The target is a bacterial HTH dtxR-type domain-containing protein.

Target sequence: MNLGKSLEDYLETVLILQNKQGCVRSVDIACHMNFSKPSVCHAVKVLKEKGLLTMDAKGMLYLTATGRECAEKIYERHQFFTEQLVAAGVDEATAEQDACRIEHAISDTSFRKLKEKVGKGQ

Starting nanobody, numbered sequentially along the chain: QVQLVESGGGLVQPGGSLRLSCAASGFTISNYWMIWVRQAPGKGPEWIAYIGLTQARIRDDSTKGRFTISRDNAKNTLYLQMTSLKPEDTALYYCARSLRLDGADDYRGPGTQVTVSS

Here is the predicted structure of the unmutated complex.
């Protein structure tokens, strides 16, 4: 599934916040990403329509099984690119920022072949 | 439920060695950055080392060449091998799961005490 950068950032943010605090609300996403409530509300609606999130009666957000899979794939790319940049001599803060931009620009097929080649060369 | 439980600490003489273990449950450690942190009395926490998808790295210059981070994915267990221990290595050692290398998104265990003393 290819969601594009914006929706992938939202999914990854839900995964991060869920791991950090357990319960996730739209306001938590807005605060974390420094986005407006209307923008977050729209993104949440789209992700719910795609079957990637659910919301309970209290407004708490949950990743579906498919949503979690997608978020975890994006997070795996983040870890990989951060590590490769640090190995190349980039400081950790810059590596994290650059990885956040790169992780959305690569197809899953290309990423898997790249990861495979790096693993073999190590 | 996520759990991290450290073991292997104790009293050791200067120049000695210890191997710390961190048993994880509720998640797969190979999917995250796993770190060792130490905290000496009256000091802030110190990130010693981490292990991730493709690499392990010692962050703390004072322990380079003496400490090694590793993991056993089959046992879901993280290790810190410590050699050439010095009194200044005395601290509470704990493992943590980290989502960001530059952030404070850690889930941590209760720690194991290492005391290096004659």
């Amino acid at each position: 599934m290819n969601l594009g950068k914006s929706l992938e950032d939202y999914l990854e943010t839900v995964l991060i916040l869920q791991n950090k605090q357990g319960c996730v609300r739209s306001v938590d996403i807005a605060c974390h990403m420094n986005f407006s409530k209307p923008s977050v509300c729209h993104a949440v609606k789209v992700l719910k329509e795609k079957g990637l999130l659910t919301m309970d009666a209290k407004g708490m957000l949950y990743l579906t099984a498919t949503g979690r899979e997608c978020a975890e794939k994006i997070y795996e790319r983040h870890q990989f690119f951060t590590e490769q940049l640090v190995a190349a001599g980039v400081d950790e803060a810059t590596a994290e920022q650059d990885a956040c931009r790169i992780e959305h620009a690569i197809s899953d097929t290309s990423f898997r072949k790249l990861k495979e080649k790096v693993g073999k060369g190590q | 439920q996520v759990q991290l439980v450290e073991s292997g600490g104790g009293l050791v003489q200067p120049g000695g060695s210890l191997r710390l273990s961190c048993a994880a449950s509720g998640f797969t450690i190979s999917n995250y950055w796993m770190i060792w942190v130490r905290q000496a009395p009256g000091k802030g926490p110190e990130w010693i080392a981490y292990i991730g998808l493709t690499q392990a790295r010692i962050r703390d210059d004072s322990t380079k060449g003496r400490f090694t981070i590793s993991r056993d994915n089959a046992k879901n267990t993280l290790y810190l091998q410590m050699t050439s221990l010095k009194p200044e290595d005395t601290a509470l050692y704990y493992c943590a799961r980290s989502l960001r290398l530059d952030g404070a998104d850690d889930y941590r265990g209760p720690g194991t005490q290492v005391t290096v003393s004659s």

Every structure and effect described here is computed rather than measured.

## Variant 1

What do Gln55Tyr and Leu99Met do to the nanobody's binding?

They enhance predicted binding, and this variant becomes the baseline. In CDR2, Tyr55 extends the packing from the target's Glu83 to Val86 and Ala87. In CDR3, Met99 keeps leucine's contacts with target Ile16 and Tyr75 and adds Leu15 and Asn19. Both plausibly help by covering more nonpolar surface.

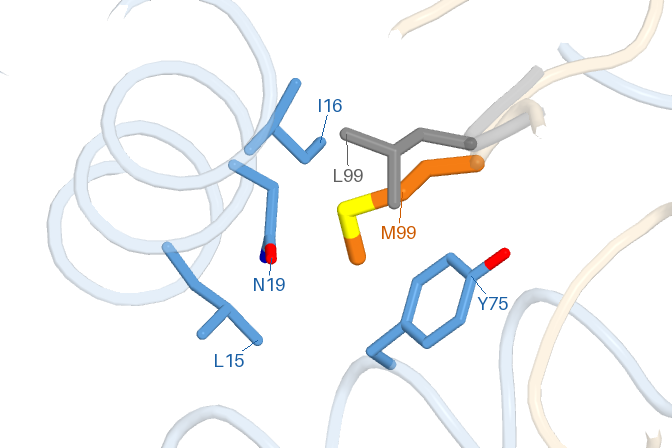
Leu99Met, with the old side chain gray, the new one orange, and target Leu15, Ile16, Asn19 and Tyr75 blue. These views use one predicted model apiece and draw its polar contacts as dashes; the text counts only contacts that most of the models share.

## Variant 2

Do Met99Ile and Ala104Gln, both in CDR3, reduce affinity?

Yes, predicted affinity drops sharply, so the baseline stands. Met99 lay against target Leu15, Ile16, Asn19 and Tyr75, while Ala104 only grazed target Lys20. Branched isoleucine may fit poorly, but the variant cannot be placed reliably enough to tell.

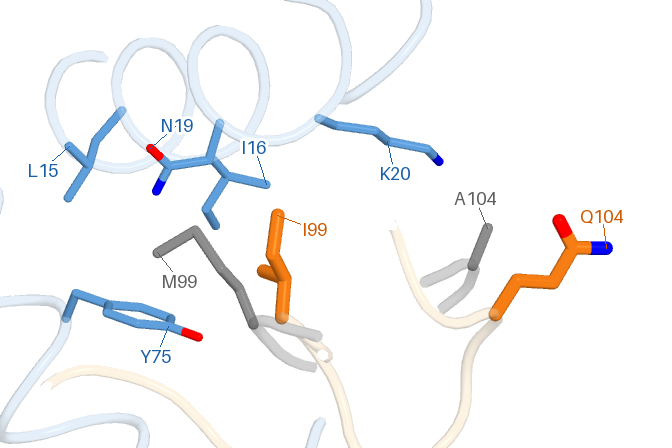
Met99Ile and Ala104Gln with target Leu15, Ile16, Asn19, Lys20 and Tyr75.

## Variant 3

Does binding rise after Arg57Gly and Arg100Thr?

No, it is predicted to fall steeply, and neither mutation is kept. Arg57 in CDR2 formed a salt bridge with target Glu92, and Arg100 in CDR3 with target Glu96. The new pose is uncertain, but removing positive charge probably suits this acidic surface badly.

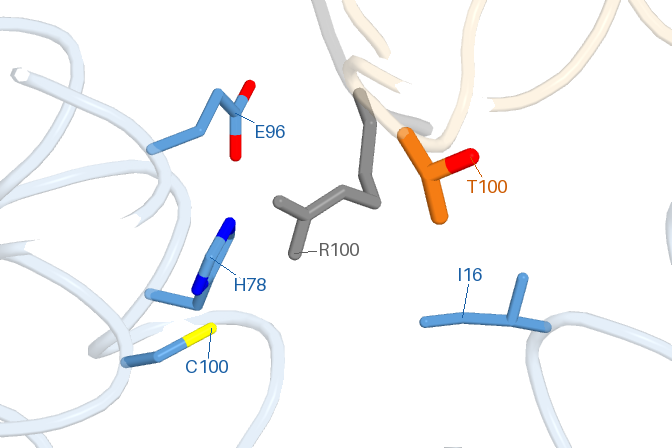
Arg100Thr overlaid on the baseline pose, near target Ile16, His78 and Glu96.

## Variant 4

With Arg57Phe and Arg97Val, is binding tightened or loosened?

Greatly loosened, by the look of the prediction, so both arginines stay. Nonpolar side chains cannot reproduce Arg57's salt bridge to target Glu92 or the hydrogen bond from CDR3's Arg97 to target Asn19. Without a dependable pose, this explanation is tentative.

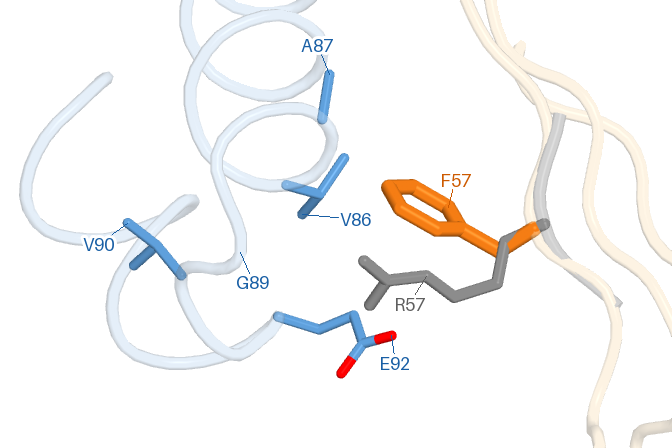
Arg57Phe overlaid on the baseline pose, near target Val86, Ala87 and Glu92.

## Variant 5

How do Tyr32Arg and Thr54Lys affect binding?

They severely impair predicted binding and are dropped. Tyr32 in CDR1 hydrogen-bonded to target Asn19 and Gln79, and Thr54 in CDR2 to target Glu83. Long, charged replacements may disrupt that geometry even beside an acidic residue, though no trustworthy pose emerges.

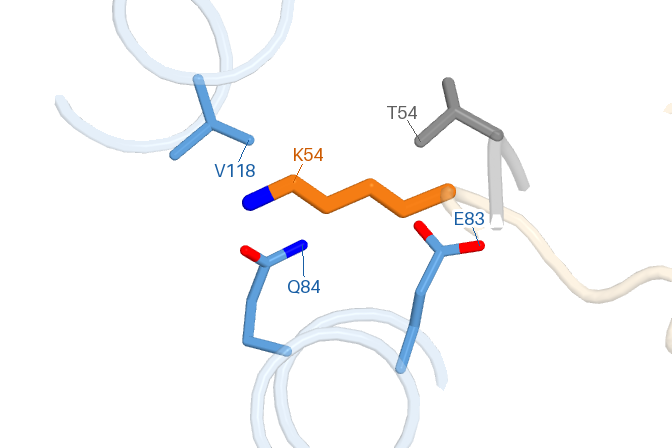
Thr54Lys overlaid on the baseline pose, near target Glu83 and Gln84.

## Variant 6

Do the CDR3 mutations Asp102Thr, Gly103Glu and Ala104Gly reduce affinity?

No, predicted affinity increases, and all three enter the baseline. Asp102 held a negative charge beside target Glu96, whereas neutral Thr102 hydrogen-bonds to it and also packs against target Glu92 and Ala93. Position 103, previously without a steady partner, now hydrogen-bonds to target Lys20 and His32, while 104 remains peripheral. Relieved repulsion and new bonds may both contribute, outweighing the loss of binder Arg100's salt bridge to Glu96.

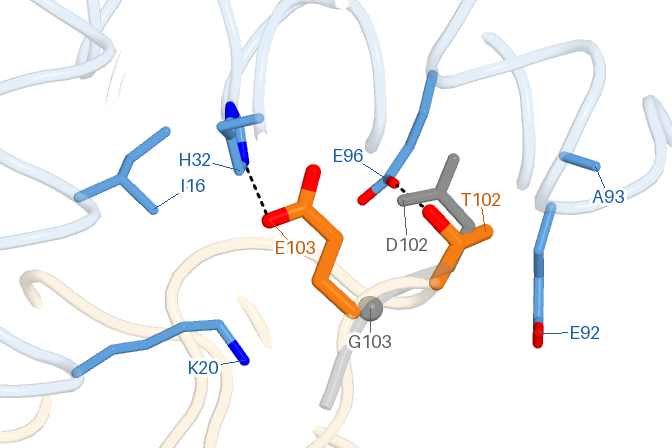
Asp102Thr and Gly103Glu with target Lys20, His32, Glu92, Ala93 and Glu96.

## Variant 7

Does binding rise after Trp33Asn and Tyr50His?

No, modelled binding falls far below the baseline, which stays. In CDR1, Trp33 rested on target Gln79, Thr82 and Glu83, whereas Asn33 hardly reaches the surface. In CDR2, His50 loses tyrosine's hydrogen bond and packing with target Glu92. Both replacements seem too small.

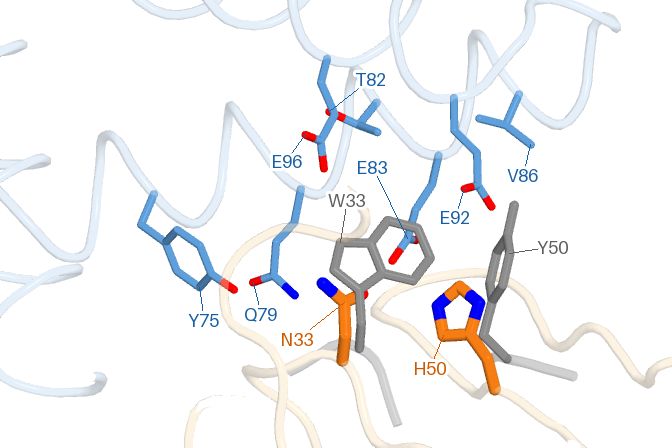
Trp33Asn and Tyr50His with target Gln79, Thr82, Glu83 and Glu92.

## Variant 8

With Tyr55His, Arg100Tyr and Thr102Tyr, is binding tightened or loosened?

Much loosened in the prediction, so none is kept. His55 loses the packing against target Val86 and Ala87. Tyr100 preserves arginine's packing but not its salt bridge, which in this baseline is with target Glu12. Tyr102 gives up threonine's hydrogen bonding to target Glu96. Any of these losses could matter.

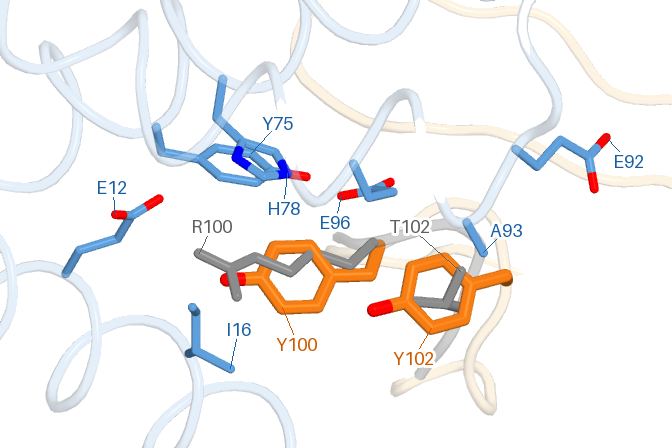
Arg100Tyr and Thr102Tyr with target Glu12, Ile16, His78, Ala93 and Glu96.

## Variant 9

What do Tyr55Lys, Arg97Thr and Thr102Val do to binding?

They greatly impair computed binding and are discarded. The new contacts are uncertain, but valine lacks the hydroxyl that Thr102 offered target Glu96, and lysine lacks the ring that covered target Val86 and Ala87. Binder Arg97 only brushed target Asn19, so its role is less clear.

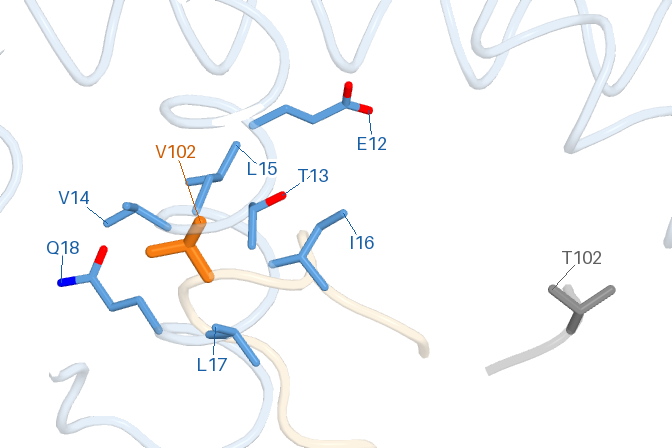
Thr102Val overlaid on the baseline pose, with target residues Glu12 through Gln18.

## Variant 10

Do Tyr55Asp and Asp106Tyr reduce affinity?

Yes, predicted affinity decreases, and the baseline holds. Asp55 leaves target Val86 and Ala87 and brings a probably unfavorable negative charge near target Glu83. In CDR3, Tyr106 loses aspartate's contacts with target Asn19 and Lys20. A new salt bridge from binder Asp105 to Lys20 apparently fails to compensate.

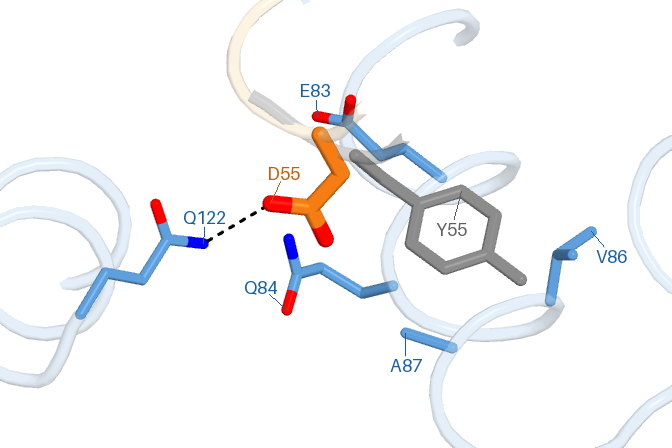
Tyr55Asp with target Glu83, Val86 and Ala87.

## Variant 11

Does binding rise after Ile29Phe and Leu53Asn?

Yes, it is predicted to rise, making this the baseline. Position 29 in CDR1 has no stable target contact before or after. In CDR2, Asn53 keeps a backbone hydrogen bond to target Glu83 but sheds leucine's packing against Gln79, Phe80 and Glu83. Binder Asn31 gains a backbone hydrogen bond to target Tyr75 as binder Tyr32 loses its own to Gln79. These contacts do not readily explain the gain.

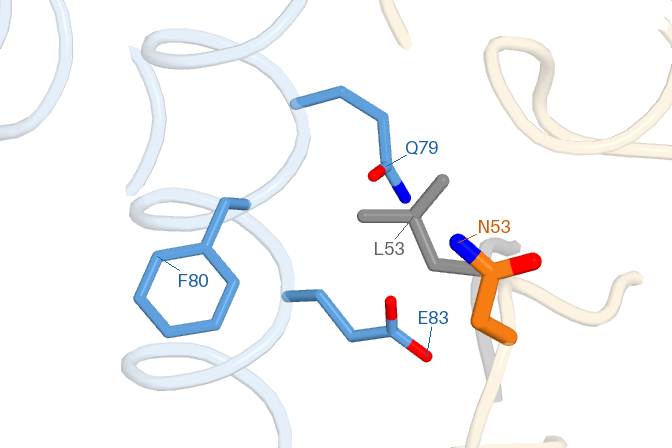
Leu53Asn with target Gln79, Phe80 and Glu83.

## Variant 12

With Trp33Tyr and Asp106Ile, is binding tightened or loosened?

Loosened considerably, the prediction suggests, and both are dropped. Tyr33 still meets target Gln79 and Glu83 but misses Thr82, perhaps because its ring is smaller. Ile106 keeps target Lys20 but loses Asn19, and binder Glu103's backbone bond to Lys20 disappears.

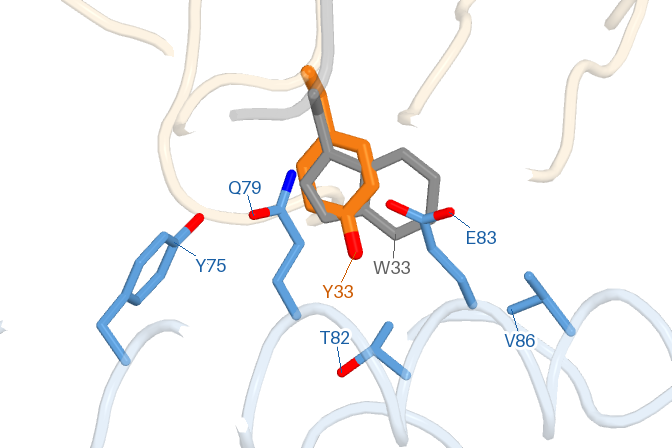
Trp33Tyr with target Gln79, Thr82 and Glu83.

## Variant 13

How do Arg97Ala and Met99Asp affect binding?

They strongly impair predicted binding, so the baseline remains. Arg97 had only a glancing contact with target Asn19, but Met99 nestled against target Leu15, Ile16 and Tyr75. Burying a charge there would probably be costly, although the variant's placement is too uncertain to confirm this.

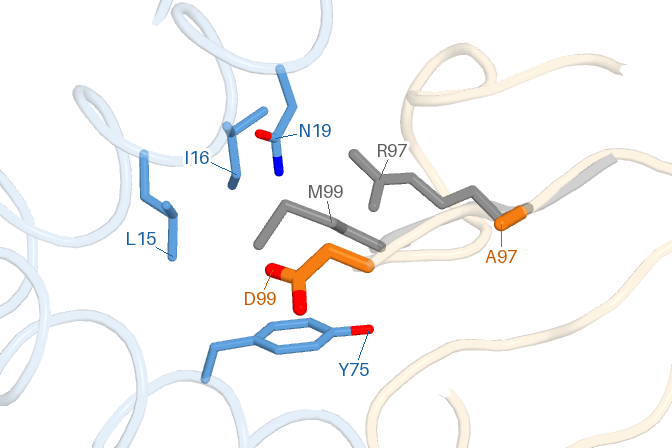
Met99Asp and Arg97Ala overlaid on the baseline pose, near target Leu15, Ile16, Asn19 and Tyr75.

## Variant 14

Do Asn53Leu, Tyr55Leu and Met99Leu reduce affinity?

Yes, computed affinity decreases greatly, and none is retained. Yet the leucines keep the same target partners: Glu83 for Leu53, Glu83, Val86 and Ala87 for Leu55, and the patch around Ile16 for Leu99. Elsewhere, binder Asn31 loses its bond to target Tyr75, and binder Thr102 its packing against target Glu92. Such modest changes leave the large drop mostly unexplained.

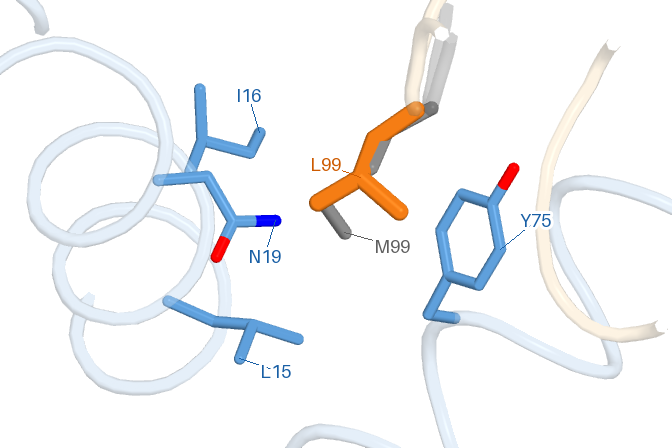
Met99Leu with target Leu15, Ile16, Asn19 and Tyr75.

## Variant 15

Does binding rise after Asn31Asp, Tyr50Arg and Ser98Asn?

No, predicted binding falls sharply, leaving the baseline unchanged. Asp31 in CDR1 adds a backbone bond to target Gln79, while Asn98 in CDR3 loses a faint contact with target Tyr75. Arg50 trades tyrosine's hydrogen bond and packing for a salt bridge with target Glu92. However, binder Arg59 loses its own bridge there, and binder Tyr55 lets go of target Glu83. Another arginine may crowd this site.

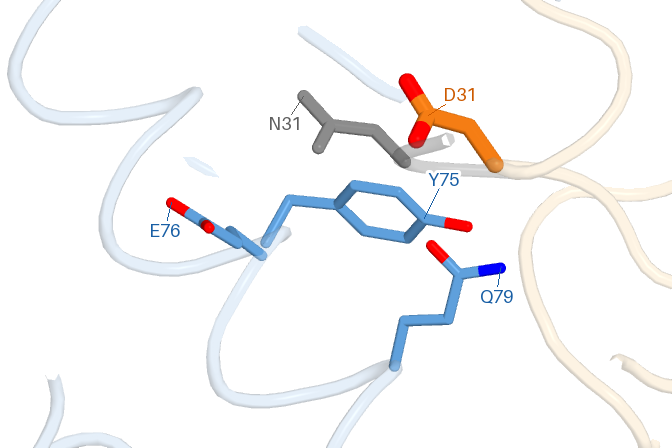
Asn31Asp with target Tyr75, Glu76 and Gln79.

## Variant 16

With Thr54Ser and Arg100Tyr, is binding tightened or loosened?

Loosened, according to the prediction, so neither is kept. Ser54 preserves hydrogen bonding to target Glu83 but loses contact with Gln122. Tyr100 adds packing against target Tyr75 but exchanges the Glu12 salt bridge for a hydrogen bond. As in variant 8, a ring may be a poor substitute for charge.

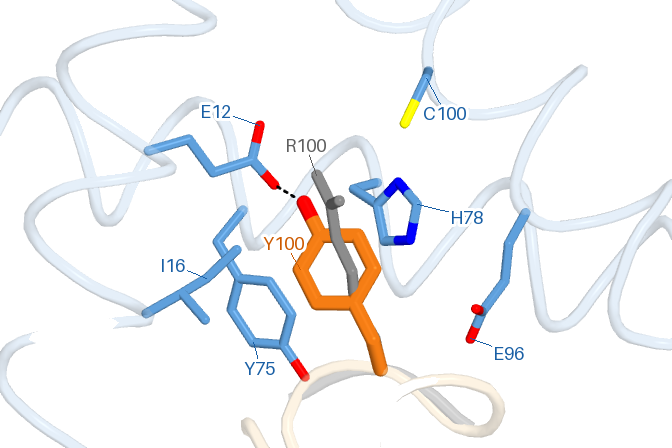
Arg100Tyr with target Glu12, Ile16, Tyr75, His78 and Glu96.

## What this target wants

The best design is variant 11, predicted to bind far better than the start. It carries Ile29Phe, Leu53Asn, Gln55Tyr, Leu99Met, Asp102Thr, Gly103Glu and Ala104Gly.

Final sequence: QVQLVESGGGLVQPGGSLRLSCAASGFTFSNYWMIWVRQAPGKGPEWIAYIGNTYARIRDDSTKGRFTISRDNAKNTLYLQMTSLKPEDTALYYCARSMRLTEGDDYRGPGTQVTVSS

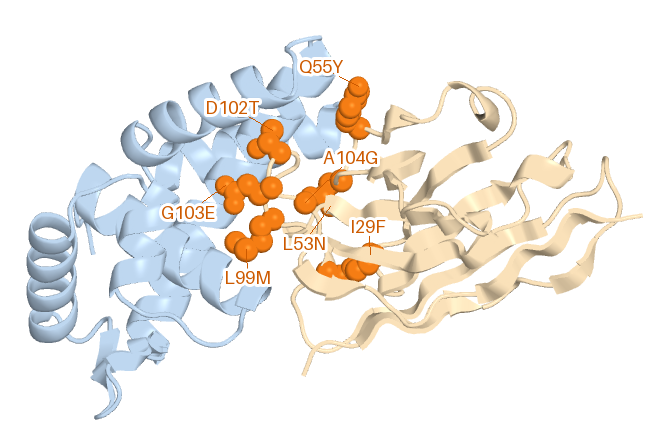
The final complex, with the target pale blue, the binder pale orange and the mutated side chains as orange spheres.

Every variant combines mutations, so preferences at single positions are inferences. For packing, the predictions favor large aromatics at binder positions 33 and 55: tryptophan over target Gln79, Thr82 and Glu83, and tyrosine over Val86 and Ala87. At 99 they favor flexible, nonpolar methionine against target Leu15, Ile16 and Tyr75.

For the target's glutamates, they favor positive or hydrogen-bonding partners on the binder: Arg100 for Glu12, Thr54 for Glu83, Thr102 for Glu96, and Tyr50, Arg57 and Arg59 for Glu92.

They disfavor acidic residues at 55, 99 or 102, smaller side chains at 33, and removing Arg57, Arg97, Arg100 or Asp106. Nor do they reward positive charge indiscriminately, since variants adding it at 32, 50, 54 or 55 all fare much worse.